Student: The target is an Ig-like domain-containing protein with this sequence: IGKAGTAKEVITRTVKVTNVGRPSMAEDRSTVTAATGMTVTPASASVVKGQSTTLTVAFQPEGVTDKSFRAVSADKTKATVSVSGMTITVNGVAAGKVNIPVVSSNGEFAAVAEITVTAS

The starting design is a 71-residue minibinder: SSEEEDEEEFEEELQENYEKLVTDREALRKFLRRFGSNRANRAIVAAMYAAGTGITYAEAKRVVEREMREA

Predicted structure:
């Protein structure tokens, strides 16, 4: 009676055809697009110690479903990294050069950014 | 707890051994014996190897896979 949810569920089901109706209960597999590449931009950057800069990860082609990746600093005494969404924040710690390898989680793609941390 | 510790340990050891992994094949093999069962770890090592030697990532992946098999 007050169970309008039943009718709404039917309506919601119909509206959920927005994704070409691979059912909303269906896995996102109906729209899986495999990556053909990954890039990290910029490929090199400078940052003053105590400051931060960002790198942007992108997968090709647009619409790739699995965009998971891992980024590591090769030397945390020079720079540290953190990841949010498709953005890697690089925090300068001490002057020097350091590589930031970035790899897709399935291991198929990799890019290495070079960071130069300056004293000033 | 041990998963977080394992990631931190990998990153610490990677930092300590970075140059040796590129220049010393036995060091690479020992490192991979310890950390190489994890796919993301192998990929990171391959990426650094490629950057350090100038070969492609695909070639570096093959080097890493060979060294793991022979380790």
């Amino acid at each position: 009676i007050g169970k309008a949810g039943t009718a709404k569920e039917v309506i919601t089901r119909t509206v959920k055809v927005t994704n070409v109706g691979r059912p909303s209960m269906a896995e996102d597999r109906s729209t899986v697009t495999a990556a053909t590449g990954m890039t990290v931009t910029p490929a090199s950057a400078s940052v003053v110690k105590g400051q931060s800069t960002t790198l942007t990860v992108a997968f090709q082609p647009e619409g790739v479903t699995d965009k998971s990746f891992r980024a590591v600093s090769a030397d945390k005494t020079k720079a540290t990294v953190s990841v949010s969404g498709m953005t890697i924040t690089v925090n300068g710690v001490a002057a020097g050069k350091v590589n930031i390898p970035v790899v897709s989680s399935n291991g198929e793609f990799a890019a290495v950014a070079e960071i130069t941390v300056t004293a000033s | 707890s041990s998963e977080e510790e394992d990631e931190e340990e990998f990153e610490e050891e990677l930092q300590e051994n970075y140059e040796k992994l590129v220049t010393d094949r036995e060091a690479l093999r020992k490192f991979l014996r310890r950390f190489g069962s994890n796919r993301a770890n192998r990929a990171i090592v391959a990426a650094m190897y490629a950057a350090g030697t100038g070969i492609t990532y695909a070639e570096a992946k093959r080097v890493v896979e060979r060294e793991m098999r022979e380790a």

How does it sit?

Tutor: On the binder's first helix, Glu11 forms salt bridges with target Arg70 and Lys76, and Gln15 hydrogen-bonds to the latter's backbone. The third helix lays Ala43, Ile44, Met48 and Ala51 across target strands bearing Val72, Pro101, Val103 and Val112. On the fourth, Tyr57 hydrogen-bonds to the backbone of target Gly107. All structures and binding effects here are computed and would need testing by experiment.

Student: What happens with binder substitutions Glu19 to Gln, Asn38 to Arg and Tyr49 to Arg?

Tutor: Predicted affinity is far lower, so the starting design remains the incumbent, our best so far. None of the original residues contacts the target firmly, and the mutant cannot be placed reliably, so contacts leave the loss unexplained.

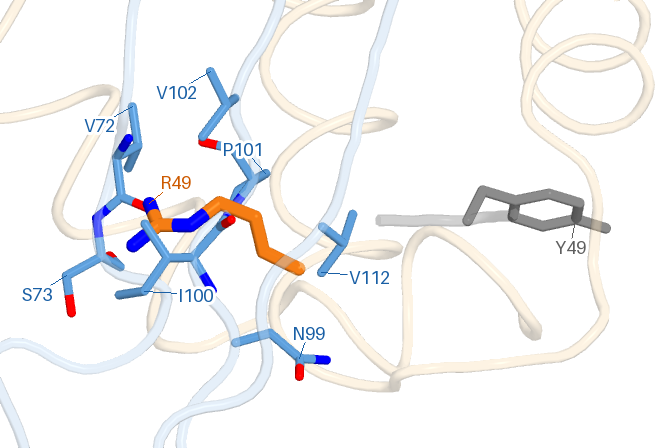
Tyr49 to Arg is overlaid on the earlier pose, old side chain gray and new orange, with target residues including Val72, Asn99 and Pro101 blue. Dashes in these pictures mark polar contacts in a single prediction; only those that persist from model to model count as bonds in the text.

Student: And Glu11 to Tyr with Gln15 to Glu?

Tutor: This mutant is predicted to bind more weakly. Tyr11 hydrogen-bonds to target Arg70 but cannot form the salt bridges, and Glu15 loses the backbone bond to target Lys76. Either loss could matter.

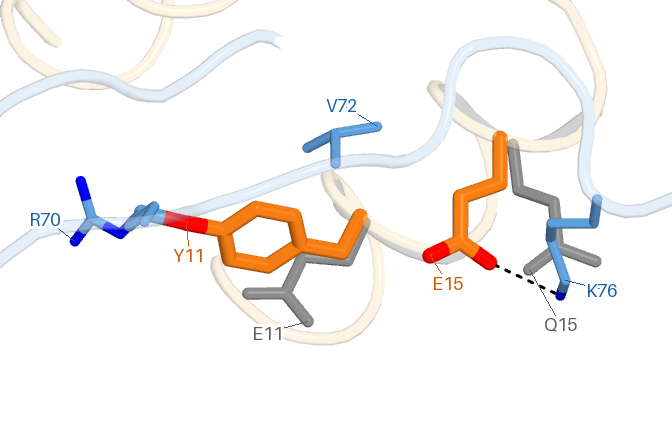
Gln15 to Glu and Glu11 to Tyr appear with target Arg70, Val72 and Lys76.

Student: What about Phe10 to Glu, Tyr18 to Phe and Tyr57 to Pro?

Tutor: Together they are predicted to destabilize the complex. Phe18 adds contact with target Val72, but the binder shifts, and its positions 10 and 57 disengage. Proline lacks tyrosine's hydroxyl and may also disturb the helix.

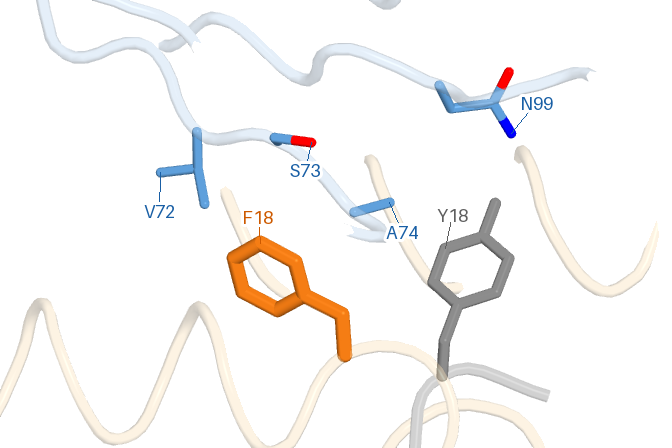
Tyr18 to Phe is shown near target Val72 and Ala74.

Student: How do Tyr18 to Leu, Ala47 to Leu and Tyr57 to Phe fare?

Tutor: Predicted affinity is about the same, and the incumbent stays. On the third helix, Leu47 rests against target Pro101, Ala110 and Val112, which alanine only grazes. However, Leu18 loses target Ala74, and Phe57 the bond to target Gly107. Gains and losses may cancel.

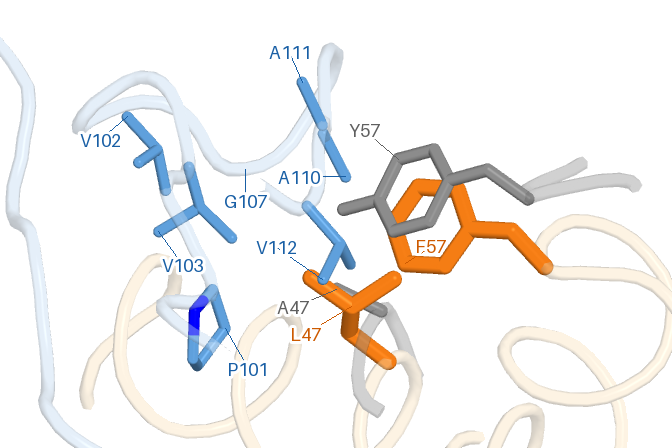
Ala47 to Leu and Tyr57 to Phe appear with target Pro101, Gly107, Ala110 and Val112.

Student: And Gln15 to Trp with Tyr57 to Leu?

Tutor: The pair is predicted to be severely damaging. Both original side chains hydrogen-bond to the target's backbone, so losing those anchors is a plausible cause, but no trustworthy pose emerges to check.

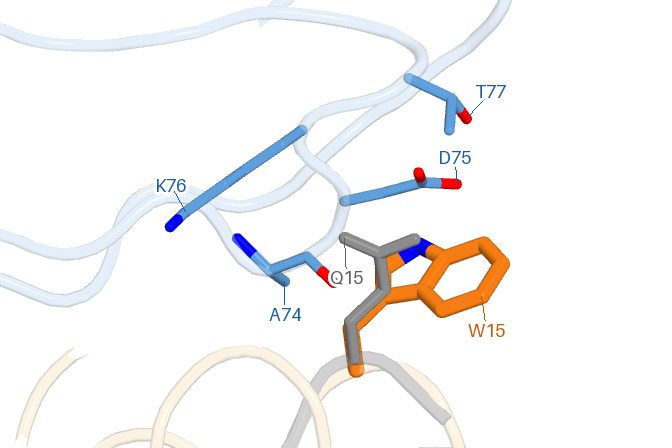
Gln15 to Trp is overlaid on the earlier pose beside target Ala74, Asp75 and Lys76.

Student: What does Ala51 to Met do alone?

Tutor: It is predicted to be tolerated, with no clear gain, and is not kept. Methionine extends alanine's contact with target Val112 to target Asn99 and Pro101. The cost of ordering a flexible side chain may offset that extra packing.

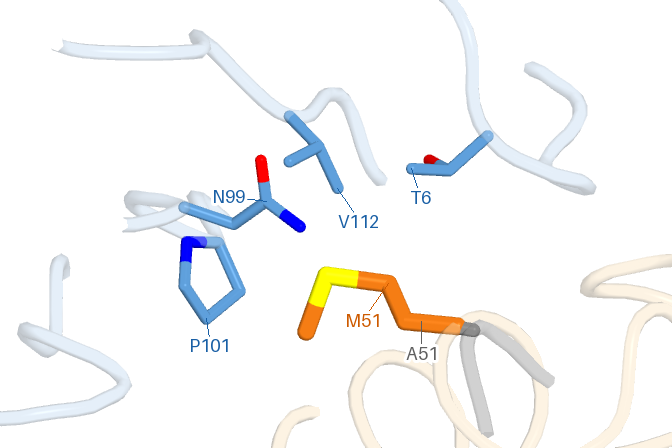
Ala51 to Met is shown with target Asn99, Pro101 and Val112.

Student: What about Ala40 to Glu with Thr56 to Ser?

Tutor: This mutant is predicted to bind more tightly and becomes the incumbent. Ala40, on the third helix, hardly reaches the target, whereas Glu40 forms a salt bridge with target Arg70 and a hydrogen bond with target Ser105. That probably explains the gain, since binder loop position 56 makes no lasting contact either way, though neither substitution is tested alone.

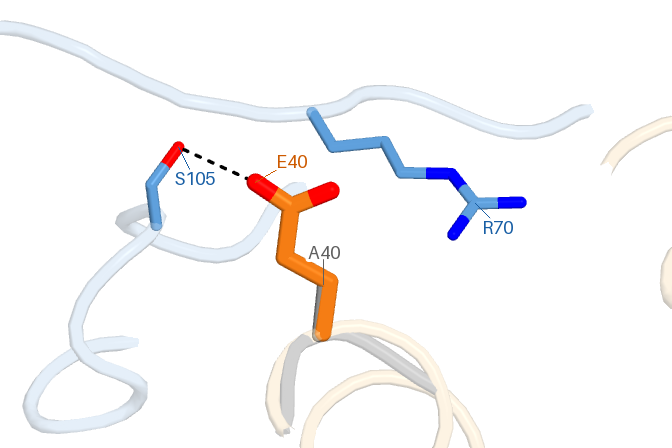
Ala40 to Glu appears beside target Arg70 and Ser105.

Student: And Ala51 to Leu?

Tutor: Predicted affinity is higher, and Leu51 is carried forward. It keeps the contact with target Val112 and adds target Asn99. Methionine reaches these too without a predicted benefit, so leucine's advantage may lie in its branched, less flexible shape.

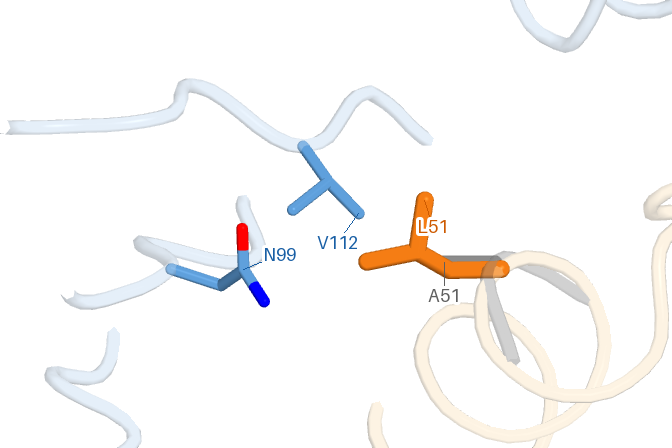
Ala51 to Leu is shown with target Asn99 and Val112.

Student: What follows from Glu40 to Tyr and Tyr57 to His?

Tutor: The mutant is predicted to bind much more weakly. Tyr40 still lies against target Arg70 and bonds to the backbone of target Ser105, but has no charge for the salt bridge. The shorter His57 loses target Gly107 and Phe109. Both charge and reach seem to matter.

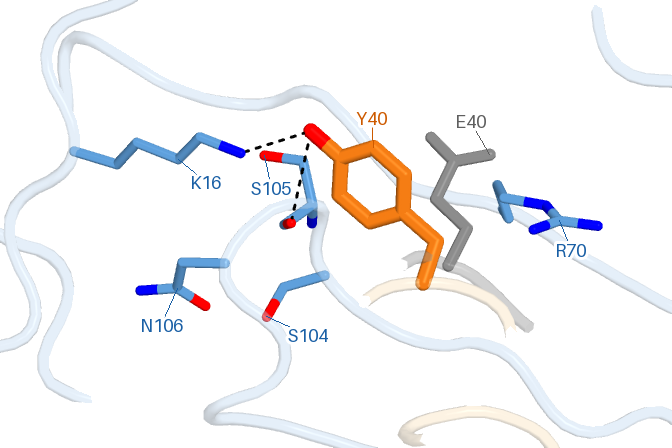
Glu40 to Tyr appears near target Arg70, Ser105 and Asn106.

Student: How about Glu7 to Gln, Ala47 to Leu and Leu51 to Met?

Tutor: They are predicted to stabilize the complex, and all enter the incumbent. The binder shifts, Leu47 settles onto target Pro101, Val103, Ala110 and Val112, and Met51 adds target Pro101. On the first helix, Gln7 touches target Arg70 as glutamate does. Leu47 filling a hydrophobic patch that alanine scarcely reaches is a likely contributor, but the credit cannot be separated.

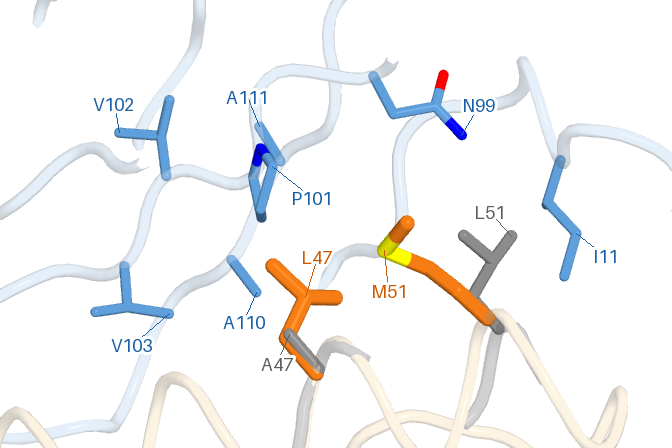
Ala47 to Leu and Leu51 to Met appear with target Asn99, Pro101, Val103 and Ala110.

Student: And Lys20 to Glu, Ile44 to Met and Tyr57 to Phe?

Tutor: Predicted affinity is lower. Binder position 20 stays out of the interface. In a shifted pose, Met44 adds target Ala71 and Pro101, but Phe57 lacks the hydroxyl for bonding to target Gly107, and Gln15 loses the incumbent's hydrogen bond to target Asp75.

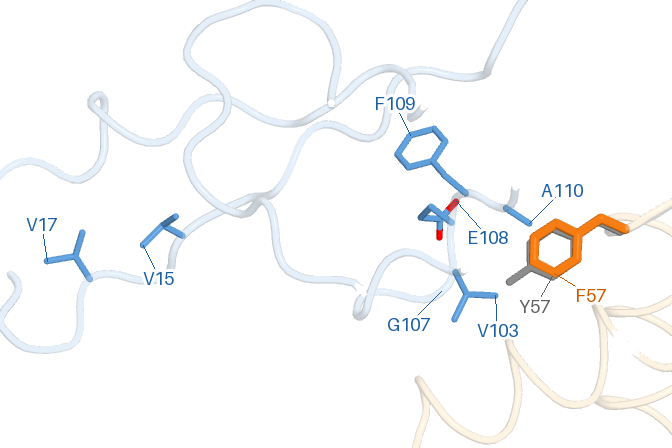
Tyr57 to Phe is shown with target Val17, Gly107, Phe109 and Ala110.

Student: What about just Ile44 to Met and Tyr57 to Phe?

Tutor: This mutant is also predicted to bind more weakly than the incumbent, so the decline does not require Glu20. The same hydrogen bonds vanish, and methionine's broader contact apparently fails to compensate or is itself a poor fit.

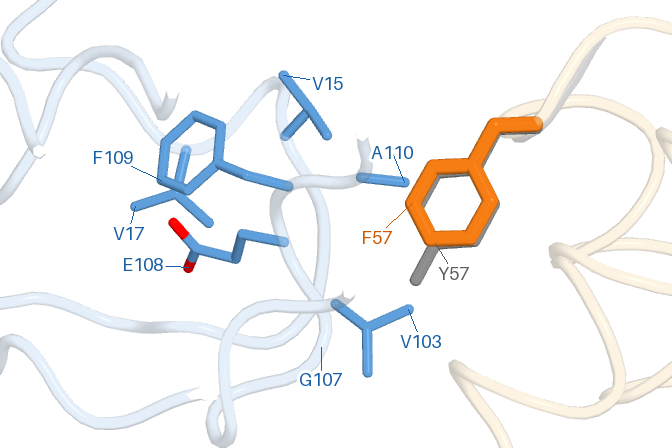
Tyr57 to Phe appears in this mutant near target Gly107, Phe109 and Ala110.

Student: How do Gln15 to Ile and Val63 to Ile fare?

Tutor: Predicted affinity is essentially unchanged, and the incumbent stands. Ile15 trades hydrogen bonds to target Asp75 and Lys76 for packing against target Ala74 and Lys76 as the binder shifts, perhaps an even exchange. Binder position 63, on the fourth helix, remains out of steady contact.

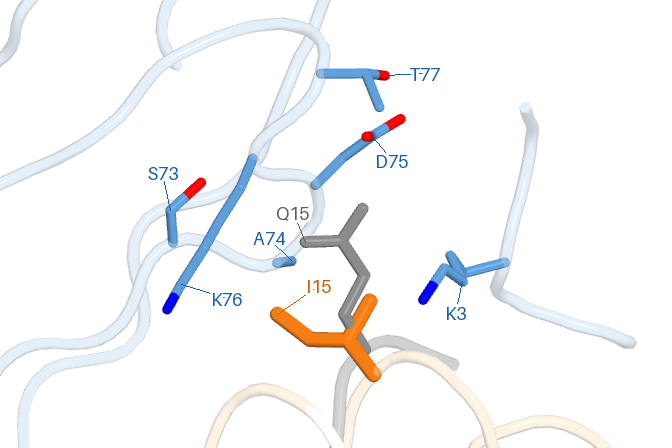
Gln15 to Ile is shown beside target Ala74, Asp75 and Lys76.

Student: And Gln7 to Tyr with Leu47 to Val?

Tutor: They are predicted to destabilize the complex greatly. Tyr7 still touches target Arg70, but Glu40 loses its salt bridge there. Of leucine's contacts, Val47 retains only target Pro101. Valine may be too short, and it generally suits helices less well.

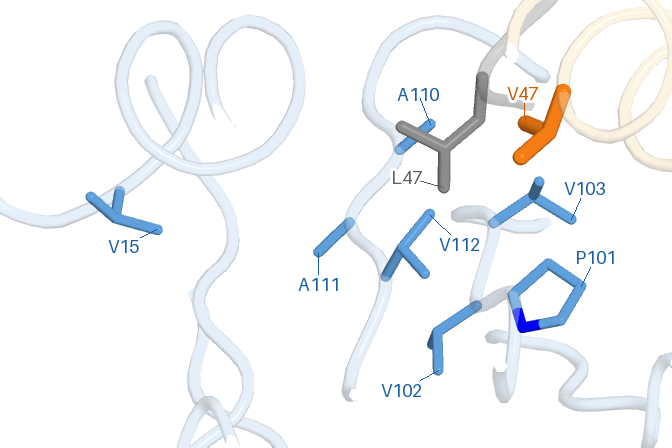
Leu47 to Val appears with target Pro101, Val103, Ala110 and Val112.

Student: What about Gln7 to Asn, Phe10 to Met and Gln15 to Ile?

Tutor: They are predicted to be tolerated, with little net change, and are not kept. Asn7 gains a hydrogen bond to target Arg70, possibly offsetting Met10's fainter contact with it. The pose shifts, and Ile15 again gives up hydrogen bonds while leaning on target Lys76.

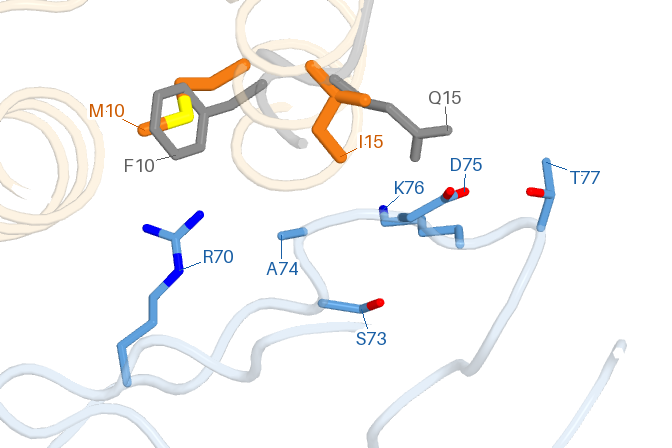
Gln15 to Ile and Phe10 to Met appear with target Arg70, Asp75 and Lys76.

Student: What happens with Leu47 to Ala, Met51 to Ala and Tyr57 to Trp?

Tutor: Predicted affinity is much lower. Ala47 only brushes the hydrophobic patch, and Ala51 keeps just target Val112. The binder shifts, with Trp57 bonding to the backbone of target Glu108 instead of Gly107. Lost packing probably contributes, though tryptophan may share the blame.

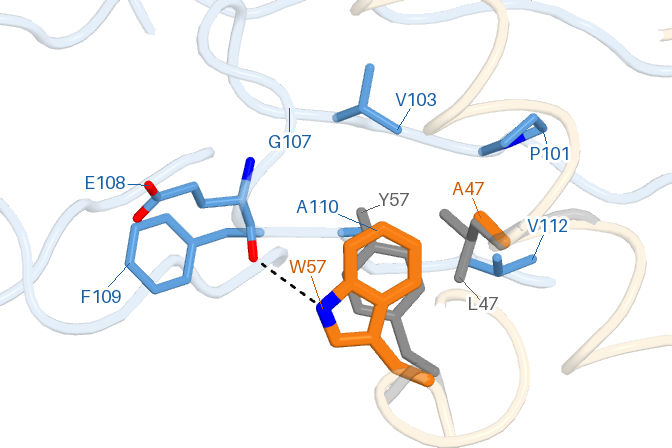
Tyr57 to Trp and Leu47 to Ala appear with target Pro101, Val103, Glu108 and Ala110.

Student: And Glu11 to Gly, Ile44 to Met and Leu47 to Val?

Tutor: This combination is predicted to be highly damaging. Gly11 forfeits the salt bridges to target Arg70 and Lys76 and may loosen its helix. Val47 loses target Val112, while Met44 again spreads to target Ala71 and Pro101 without rescuing the mutant.

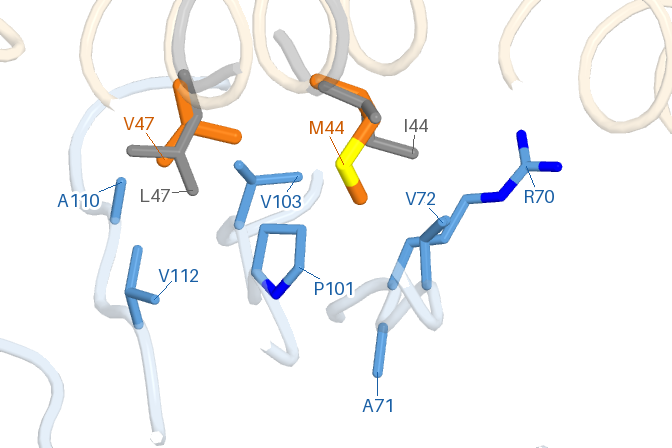
Leu47 to Val and Ile44 to Met appear with target Val72, Pro101, Val103 and Val112.

Student: How about Arg39 to Trp with Met48 to Ser?

Tutor: The mutant is predicted to bind far more weakly. In the incumbent, Arg39 rests on target Asn106, and Met48 on target Ala74 and Pro101. Tryptophan might crowd the target's loop and serine might leave a gap, but without a dependable pose this is conjecture.

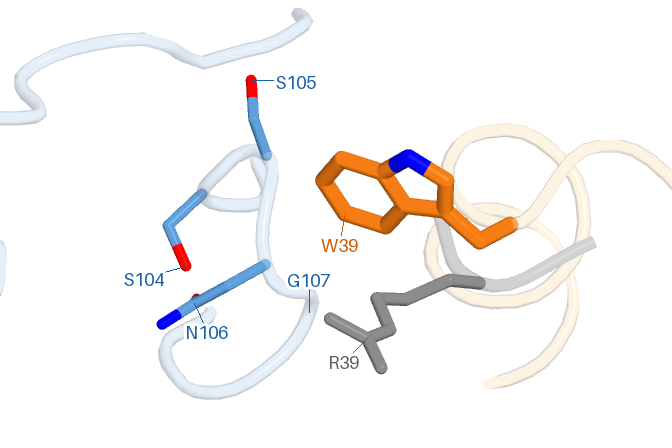
Arg39 to Trp is shown near target Ser105, Asn106 and Gly107.

Student: Which design is best overall?

Tutor: The incumbent carrying Glu7 to Gln, Ala40 to Glu, Ala47 to Leu, Ala51 to Met and Thr56 to Ser. It is predicted to bind much more tightly than the starting design, with a confidently modelled interface.

Its sequence is: SSEEEDQEEFEEELQENYEKLVTDREALRKFLRRFGSNRENRAIVALMYAMGTGISYAEAKRVVEREMREA

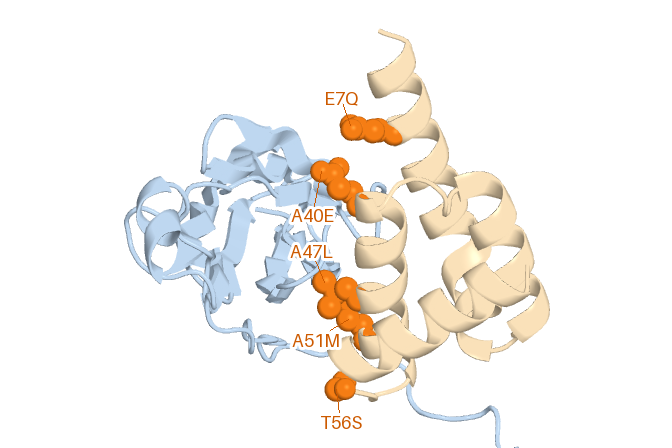
The whole complex shows the target pale blue, the binder pale orange and the substituted side chains as orange spheres.

Student: What does this target want from a binder?

Tutor: The predictions favor a hydrophobic helix face over target Val72, Pro101, Val103, Ala110 and Val112, supplied by binder Ile44, Leu47, Met48 and leucine or methionine at 51. Beside it, they favor acidic side chains: Glu11 pairing with target Arg70 and Lys76, and Glu40 with target Arg70 and Ser105. Binder Tyr57 offers both a ring for packing and a hydroxyl that reaches the backbone of target Gly107. Binder position 15 appears more forgiving, accepting glutamine or isoleucine.

They disfavor shrinking the binder's hydrophobic side chains, removing the charge at 11 or 40, and replacing Tyr57, although these lessons come from combined substitutions. Extra contact alone is not enough, as methionine at 44 suggests: the predictions favor side chains whose shape and charge suit the patch they face.